# Reshaping a minibinder for a heptose phosphatase

The starting design is a 71-residue helical minibinder that rests its first two helices against the surface loops of D,D-heptose 1,7-bisphosphate phosphatase from Phenylobacterium sp.

Target sequence: MSVQPQRAPVSVPPLKPALFLDRDGVLNEDRGFVHRWEDFVWIEGAIETVATFNRAGWLVIVVTNQSGVGRGYYPESDVFALHDRMREDLARAGARIDAFYHAPQHPEAPVEAYRHPDPPLRKPNPGMILQALAEWPIDREASFLVGDKPSDLEAAMRAGVRSVLFGGGNLKAFLAAEALLPPSG

Starting binder: MTEAQKIREERIYLFFKEDLPAILQYYARLFEKAKGDKEKQKKLLKRMLEKLIRLSEFANRPVDENRAAAQ

Predicted starting complex, target first:
Amino acid sequence: MSVQPQRAPVSVPPLKPALFLDRDGVLNEDRGFVHRWEDFVWIEGAIETVATFNRAGWLVIVVTNQSGVGRGYYPESDVFALHDRMREDLARAGARIDAFYHAPQHPEAPVEAYRHPDPPLRKPNPGMILQALAEWPIDREASFLVGDKPSDLEAAMRAGVRSVLFGGGNLKAFLAAEALLPPSG
Amino acid sequence: MTEAQKIREERIYLFFKEDLPAILQYYARLFEKAKGDKEKQKKLLKRMLEKLIRLSEFANRPVDENRAAAQ
Repeated sequence: MSVQPQRAPVSVPPLKPALFLDRDGVLNEDRGFVHRWEDFVWIEGAIETVATFNRAGWLVIVVTNQSGVGRGYYPESDVFALHDRMREDLARAGARIDAFYHAPQHPEAPVEAYRHPDPPLRKPNPGMILQALAEWPIDREASFLVGDKPSDLEAAMRAGVRSVLFGGGNLKAFLAAEALLPPSG
Repeated sequence: MTEAQKIREERIYLFFKEDLPAILQYYARLFEKAKGDKEKQKKLLKRMLEKLIRLSEFANRPVDENRAAAQ
């Protein structure tokens, strides 16, 4: 006669570390208001970085200010279309970005619908990072953000997420030099 | 003054108030970090000038009244 073990319910997915990435100046060259695929150029090592963190089981999440929308330079649909093209390119390399968050608002946006005196989503406010923390099973303490501007680091700090400042060059090499790449996989 | 003219003037104001100082500050930091490396400094200057030109072109674009109204 055997005793049947009682199985505990499993209802919560395990937490994962997340790599938060700025877009302009980190994933793509910041030529200024990049909104069309023809103007988009991957930063050297960017695709490889995303793939490396994918293989290590990290979530990869983009958080990007896009005030060109609030300025009326391009419609918000251009942001979605560009991010779709980024997903297509990444998929060809076996890589993915798990989520894109963008902030189209600006305190002095000429387009009234996007004018807010202190937009919660716009970095240095932490709103995009906080939204991702709420929507994904993220281990905040194991996560970090890569940005190229002080406002990126401030947004991370306000969200309780570690951060590093990328100064250009090869993104993967930078993270390797900072001992921030996950173990080889 | 038309609504389109007003929006364009606000864009030009934002370029001078925000974009120009930010670009100068960003590249001044990178230029100093590259002190002693003339080739890197030349590349940084070229990038800065190209970005200034591009942002000024965005700020001076005619406003599309139909697109602005649709948003």

On helix 1, the binder's R11, E18 and D19 gather around target R71, while L14 and K17 meet target H106 and E108. On helix 2, the binder's K51, R54, L55 and F58 line the target loop from D30 to H35.

Structures and outcomes alike come from a computer prediction, with nothing measured in an assay. Each candidate carries mutations in the binder and is compared with its parent, the best design so far, which it replaces only by coming out ahead.

## 1. What do K17E and E18K do?

This candidate comes out far behind in the prediction. In the parent, binder K17 forms a salt bridge with target E108, and binder E18 with target R71. Swapping the charges probably turns both attractions into repulsions, and the binder has no reliable placement.

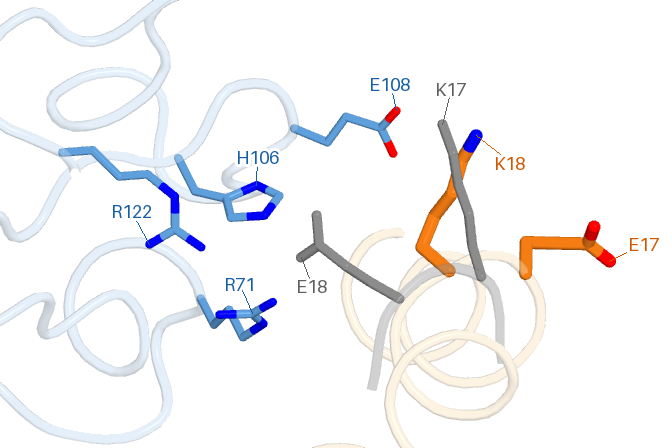
E18K and K17E near target R71, H106, E108 and R122, with old side chains gray, new ones orange and target residues blue. Each close-up shows one of several predicted models, with close polar atoms joined by dashes; the description keeps to bonds found in a majority of the models.

## 2. How do R11W and R29E fare?

They fall far behind, leaving the pose uncertain. Binder R11 hydrogen-bonds to the backbone of target R71 and G72, which a bulky tryptophan may be unable to reproduce. Binder R29 only grazes target D148, though an acid there could add repulsion.

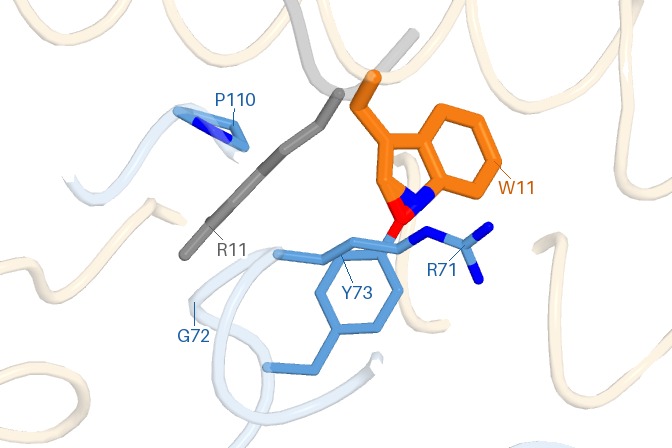
R11W beside target R71, G72, Y73 and P110.

## 3. What about K17L with R54K?

The prediction puts this pair far behind and finds no dependable pose. Leucine cannot keep the salt bridge to target E108. Lysine preserves the charge of binder R54, but probably not its spread of hydrogen bonds to the backbone of target R31, G32 and F33. Either loss could matter.

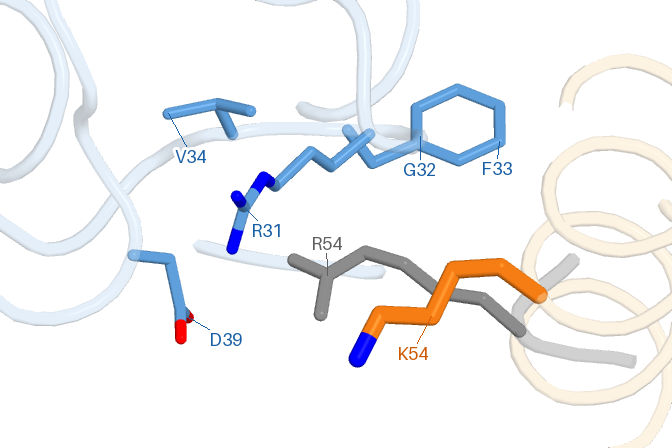
R54K beside target R31 through V34 and D39.

## 4. Where do A28G and F58N land?

They land far behind, without a settled position on the target. Binder F58 nestles against target F33, H35 and Y73, a cluster of rings that a small, polar asparagine would cover poorly. Binder A28 makes no lasting contact, but glycine could loosen its helix.

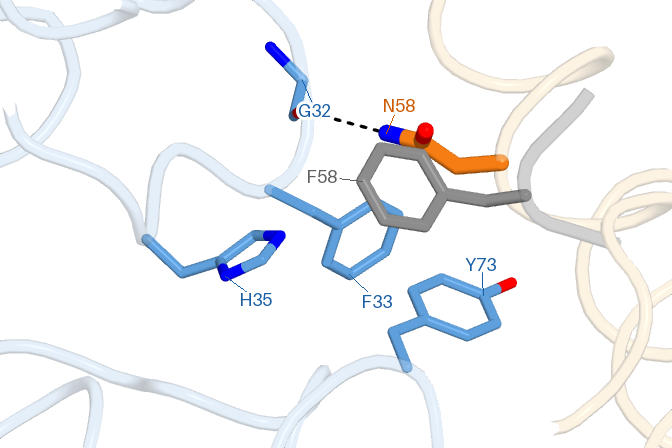
F58N among target G32, F33, H35 and Y73.

## 5. What happens with R11V and R29L?

The candidate trails far behind, and its pose is unresolved. A valine side chain cannot hydrogen-bond to the backbone of target R71 and G72, and it suits helices less well than arginine. R29L alters only a glancing contact, though its effect is not separated here.

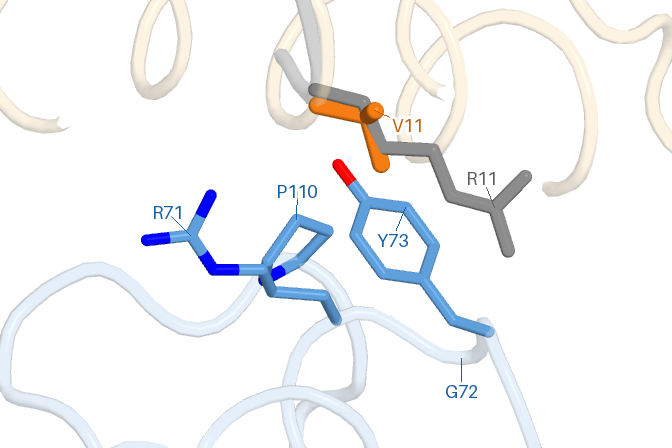
R11V, overlaid on the parent's pose, near target R71, G72, Y73 and P110.

## 6. How do R11N and K40R compare?

They come out ahead in the prediction, and both pass into the new parent. Binder N11 keeps a hydrogen bond to the backbone of target R71 and rests against target R71 and Y73, so a short amide seems sufficient here. Binder R40 reaches the backbone of target G167, where lysine had no stable contact.

Elsewhere, binder I7 meets target P110 and binder K51 meets target R31, while binder E18 loses its salt bridge to target R71.

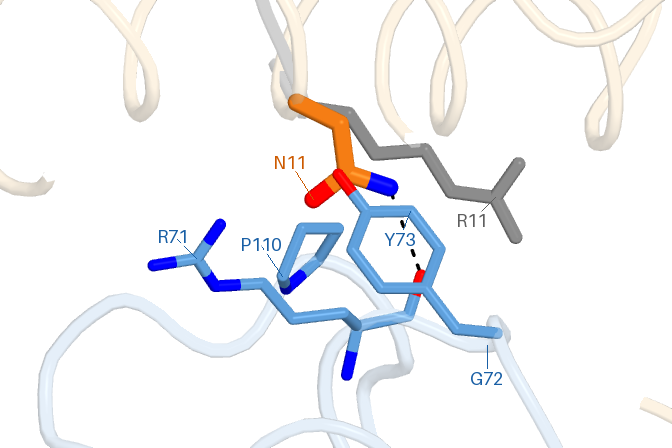
R11N next to target R71, G72, Y73 and P110.

## 7. What comes of R29D and Q71V?

The result is about level with the parent. Binder position 29 loses a hydrogen bond to the backbone of target D148, and position 71 stops brushing target V111. These contacts may be minor, or a new salt bridge from binder R47 to target E29 may compensate.

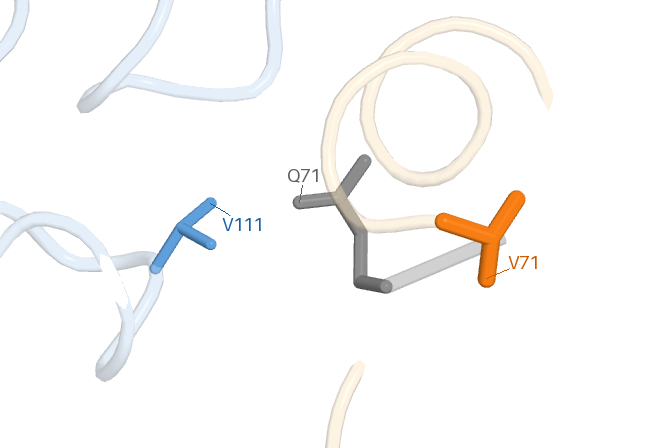
Q71V near target V111.

## 8. What do E10D and L30F bring?

The prediction hardly moves. The shorter acid at binder position 10 still touches target P110 but gives up the salt bridge to target R115, suggesting that bridge is dispensable. Binder F30 lies against target G167 just as leucine does.

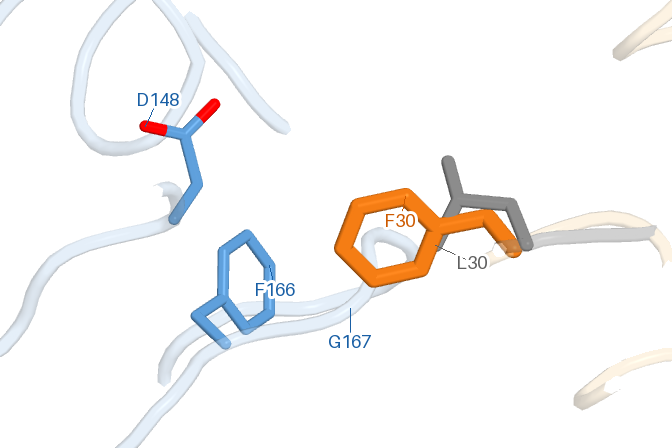
L30F beside target D148, F166 and G167.

## 9. How about R40K and Q71A?

This candidate roughly ties with the parent, despite losing the hydrogen bond to target G167 and the light touch on target V111. Since it undoes K40R at little apparent cost, it hints that R11N mattered more in candidate 6, although Q71A clouds the comparison.

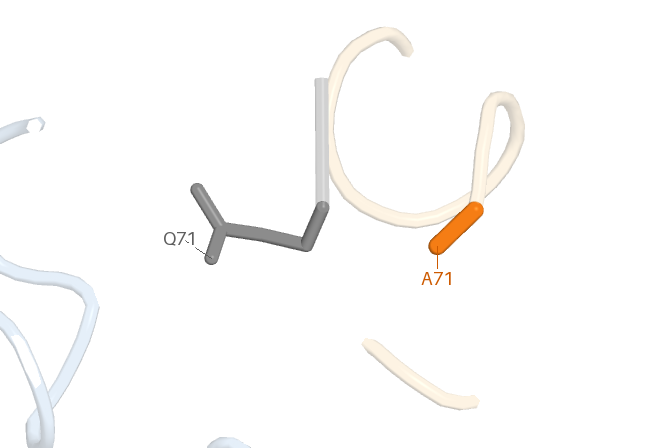
Q71A, with the parent binder overlaid on the new pose and no target residue close enough to draw.

## 10. Where do R47K and R67K lead?

They finish about even with the parent. Binder K47 forms a salt bridge with target E29, while position 67 loses a faint contact with target Y73. Salt bridges compete with water, which may be why an extra one brings no net gain.

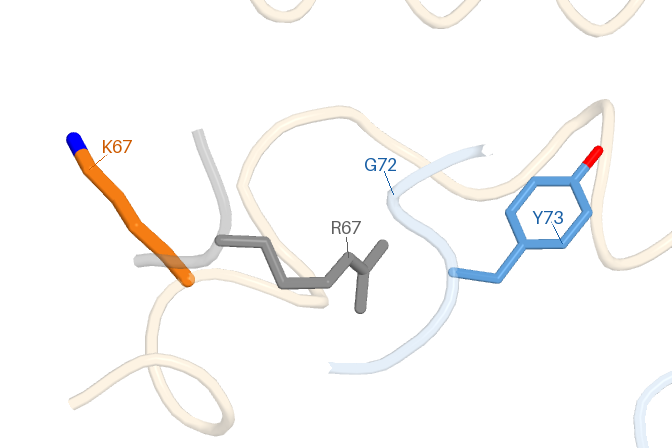
R67K near target G72 and Y73.

## 11. What follows from L14F and R61Y?

The pair comes out far behind. Binder F14 touches the same target residues as leucine (R71, E108 and P110), and binder Y61 loses only a passing contact with target Y73. Binder L30 also leaves target G167, so the larger ring may shift helix 1, but the contacts do not clearly explain so large a drop.

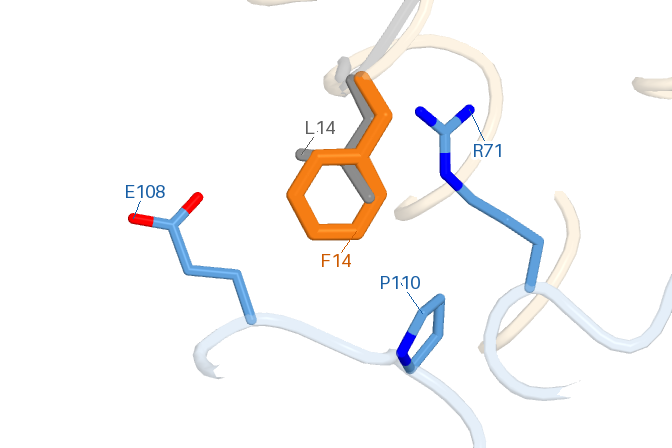
L14F against target R71, E108 and P110.

## 12. How do E18D and R67Q turn out?

They come out neither ahead nor behind. Binder D18 loses the hydrogen bond to target H106 and sits near the like-charged target E108, while binder Q67 makes no lasting contact. That hydrogen bond appears to contribute little.

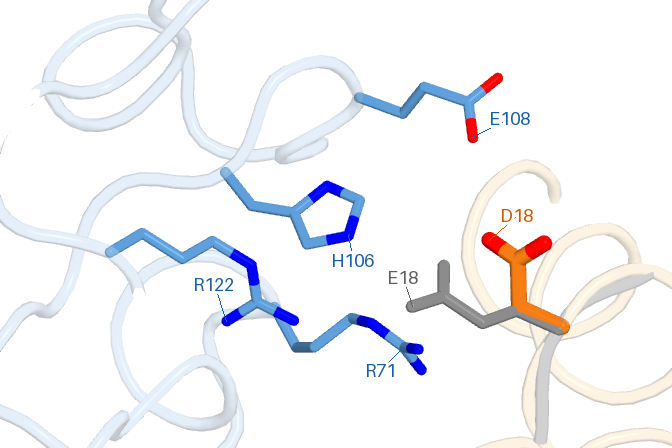
E18D among target R71, H106, E108 and R122.

## 13. What is the effect of N11Q and L14I?

The prediction places them far behind. Binder Q11 keeps the backbone hydrogen bond to target R71, but neither new side chain packs against that arginine. Binder I14 trades target R71 and P110 for H106, and binder E10 loses target P110 and R115.

New salt bridges from binder E18 to target R71 and R122 do not rescue the candidate, suggesting that close fit matters more along this stretch.

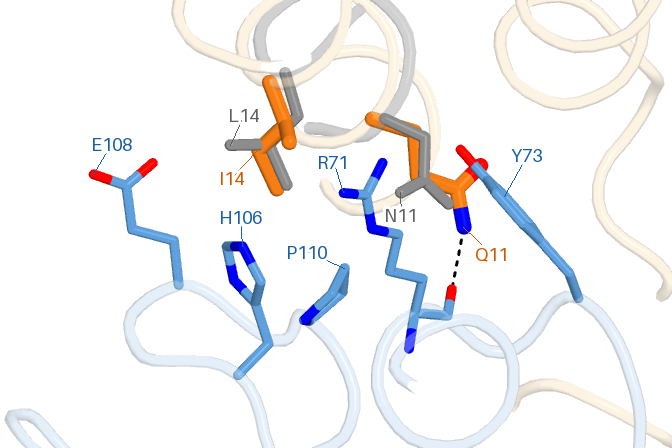
N11Q and L14I with target R71, Y73, H106, E108 and P110.

## 14. How do K17E and R54M perform?

They come out behind the parent. Binder position 17 loses its salt bridge to target E108. Binder M54 still touches target G32, but gives up arginine's backbone hydrogen bonds and its salt bridge to target D39. As in candidate 3, both positions change together, so either could be responsible.

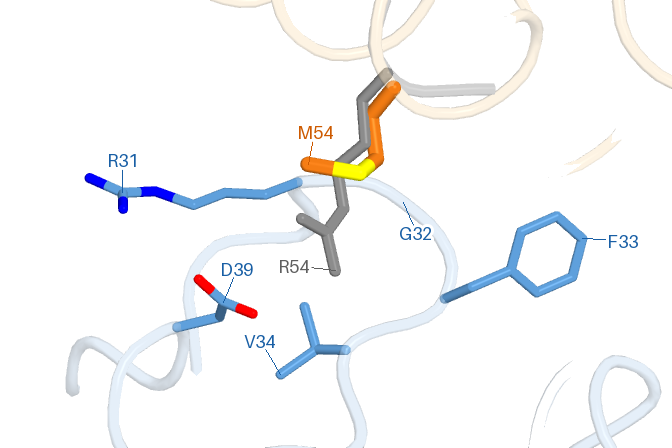
R54M beside target R31 through V34 and D39.

## 15. What about E18A with R67L?

This candidate moves ahead in the prediction and becomes the parent, with both mutations kept. Where arginine only skims target Y73, binder L67 on helix 3 settles against target G72, Y74 and P75, plausibly burying more nonpolar surface.

Binder A18 gives up the hydrogen bond to target H106, but removing an acid near target E108 might also help. Meanwhile, binder I7 gains contact with target V111, and binder E10 loses its bridge to target R115.

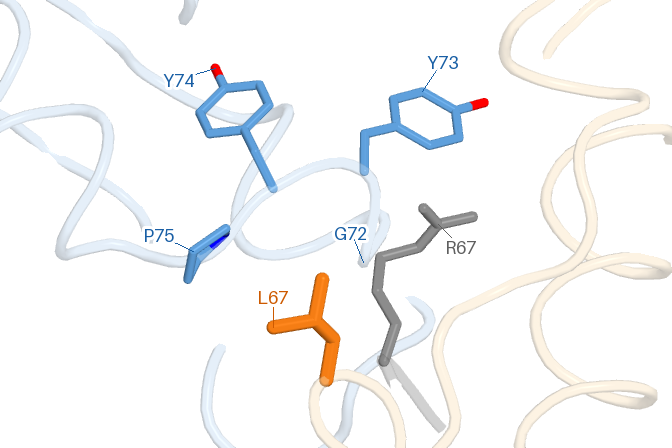
R67L alongside target G72, Y73, Y74 and P75.

## 16. What do R29W and V63E do?

They slip behind the new parent. Binder W29 exchanges a backbone hydrogen bond to target D148 for packing against target P150 and L165. Binder position 63 stops grazing target G72, and binder L67 loses target G72 and Y74. A charge in that binder loop may unsettle the neighboring helix.

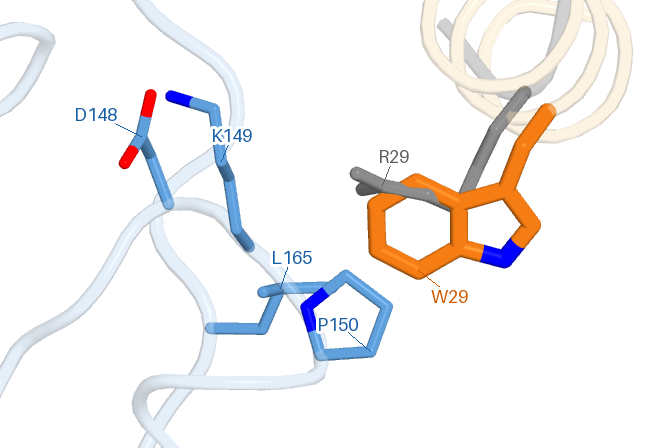
R29W near target D148, K149, P150 and L165.

## 17. Where do D19R and L55H finish?

They finish far behind, with no trustworthy pose. D19R replaces the acid paired with target R71 by another positive charge. L55H puts a polar ring where leucine covers target G32 and F33. Either change could plausibly disrupt the interface.

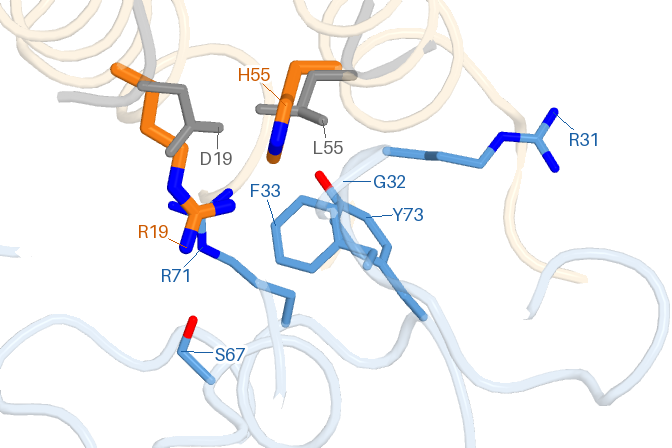
D19R and L55H, overlaid on the parent's pose, near target R31, G32, F33, S67, R71 and Y73.

## 18. How do R29V and L55F fare?

The prediction has them about level with the parent. Binder F55 keeps leucine's contacts with target G32 and F33, so the site seems to accept a larger nonpolar group. Binder V29 drops the hydrogen bond to target D148, again with little apparent cost.

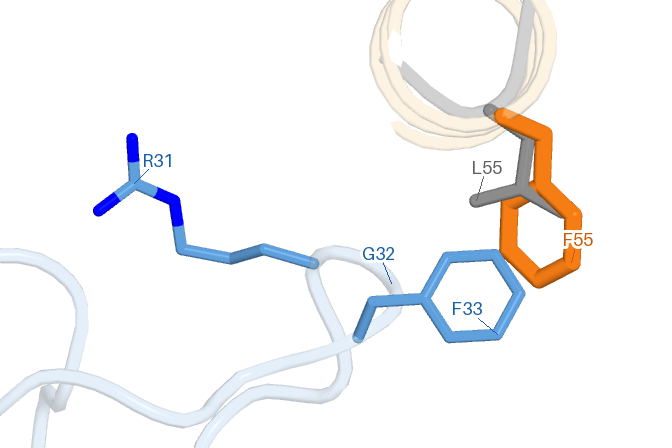
L55F against target R31, G32 and F33.

## What does this target want from a binder?

Candidate 15 is the best overall. Carrying R11N, E18A, K40R and R67L, it comes out far ahead of the start, with a confidently predicted interface.

Final binder: MTEAQKIREENIYLFFKADLPAILQYYARLFEKAKGDKERQKKLLKRMLEKLIRLSEFANRPVDENLAAAQ

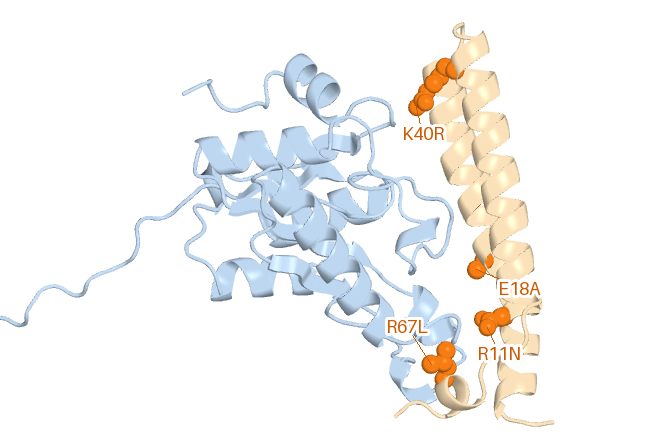
The final complex, with the target pale blue, the binder pale orange and side chains that differ from the start as orange spheres.

Because the mutations come in pairs, lessons about single positions are inferences. Around target R71, the predictions favor a short hydrogen-bonding amide at binder position 11, leucine at 14 and an acid at 19. Alanine suffices at binder position 18, paired with a leucine at 67 that covers target G72, Y74 and P75.

Along the target loop from D30 to H35, they favor arginine at binder position 54 to bond with the backbone and target D39, leucine or phenylalanine at binder position 55, and an aromatic ring at 58. Binder I7, Y26 and K51 also make contacts, but remain untested.

The predictions argue against reversing the binder charges that face target R71 and E108, putting polar groups at binder positions 55 and 58, and assuming that similar side chains are interchangeable at 11, 14 and 54. Binder positions 10, 30, 47 and 71 look more forgiving.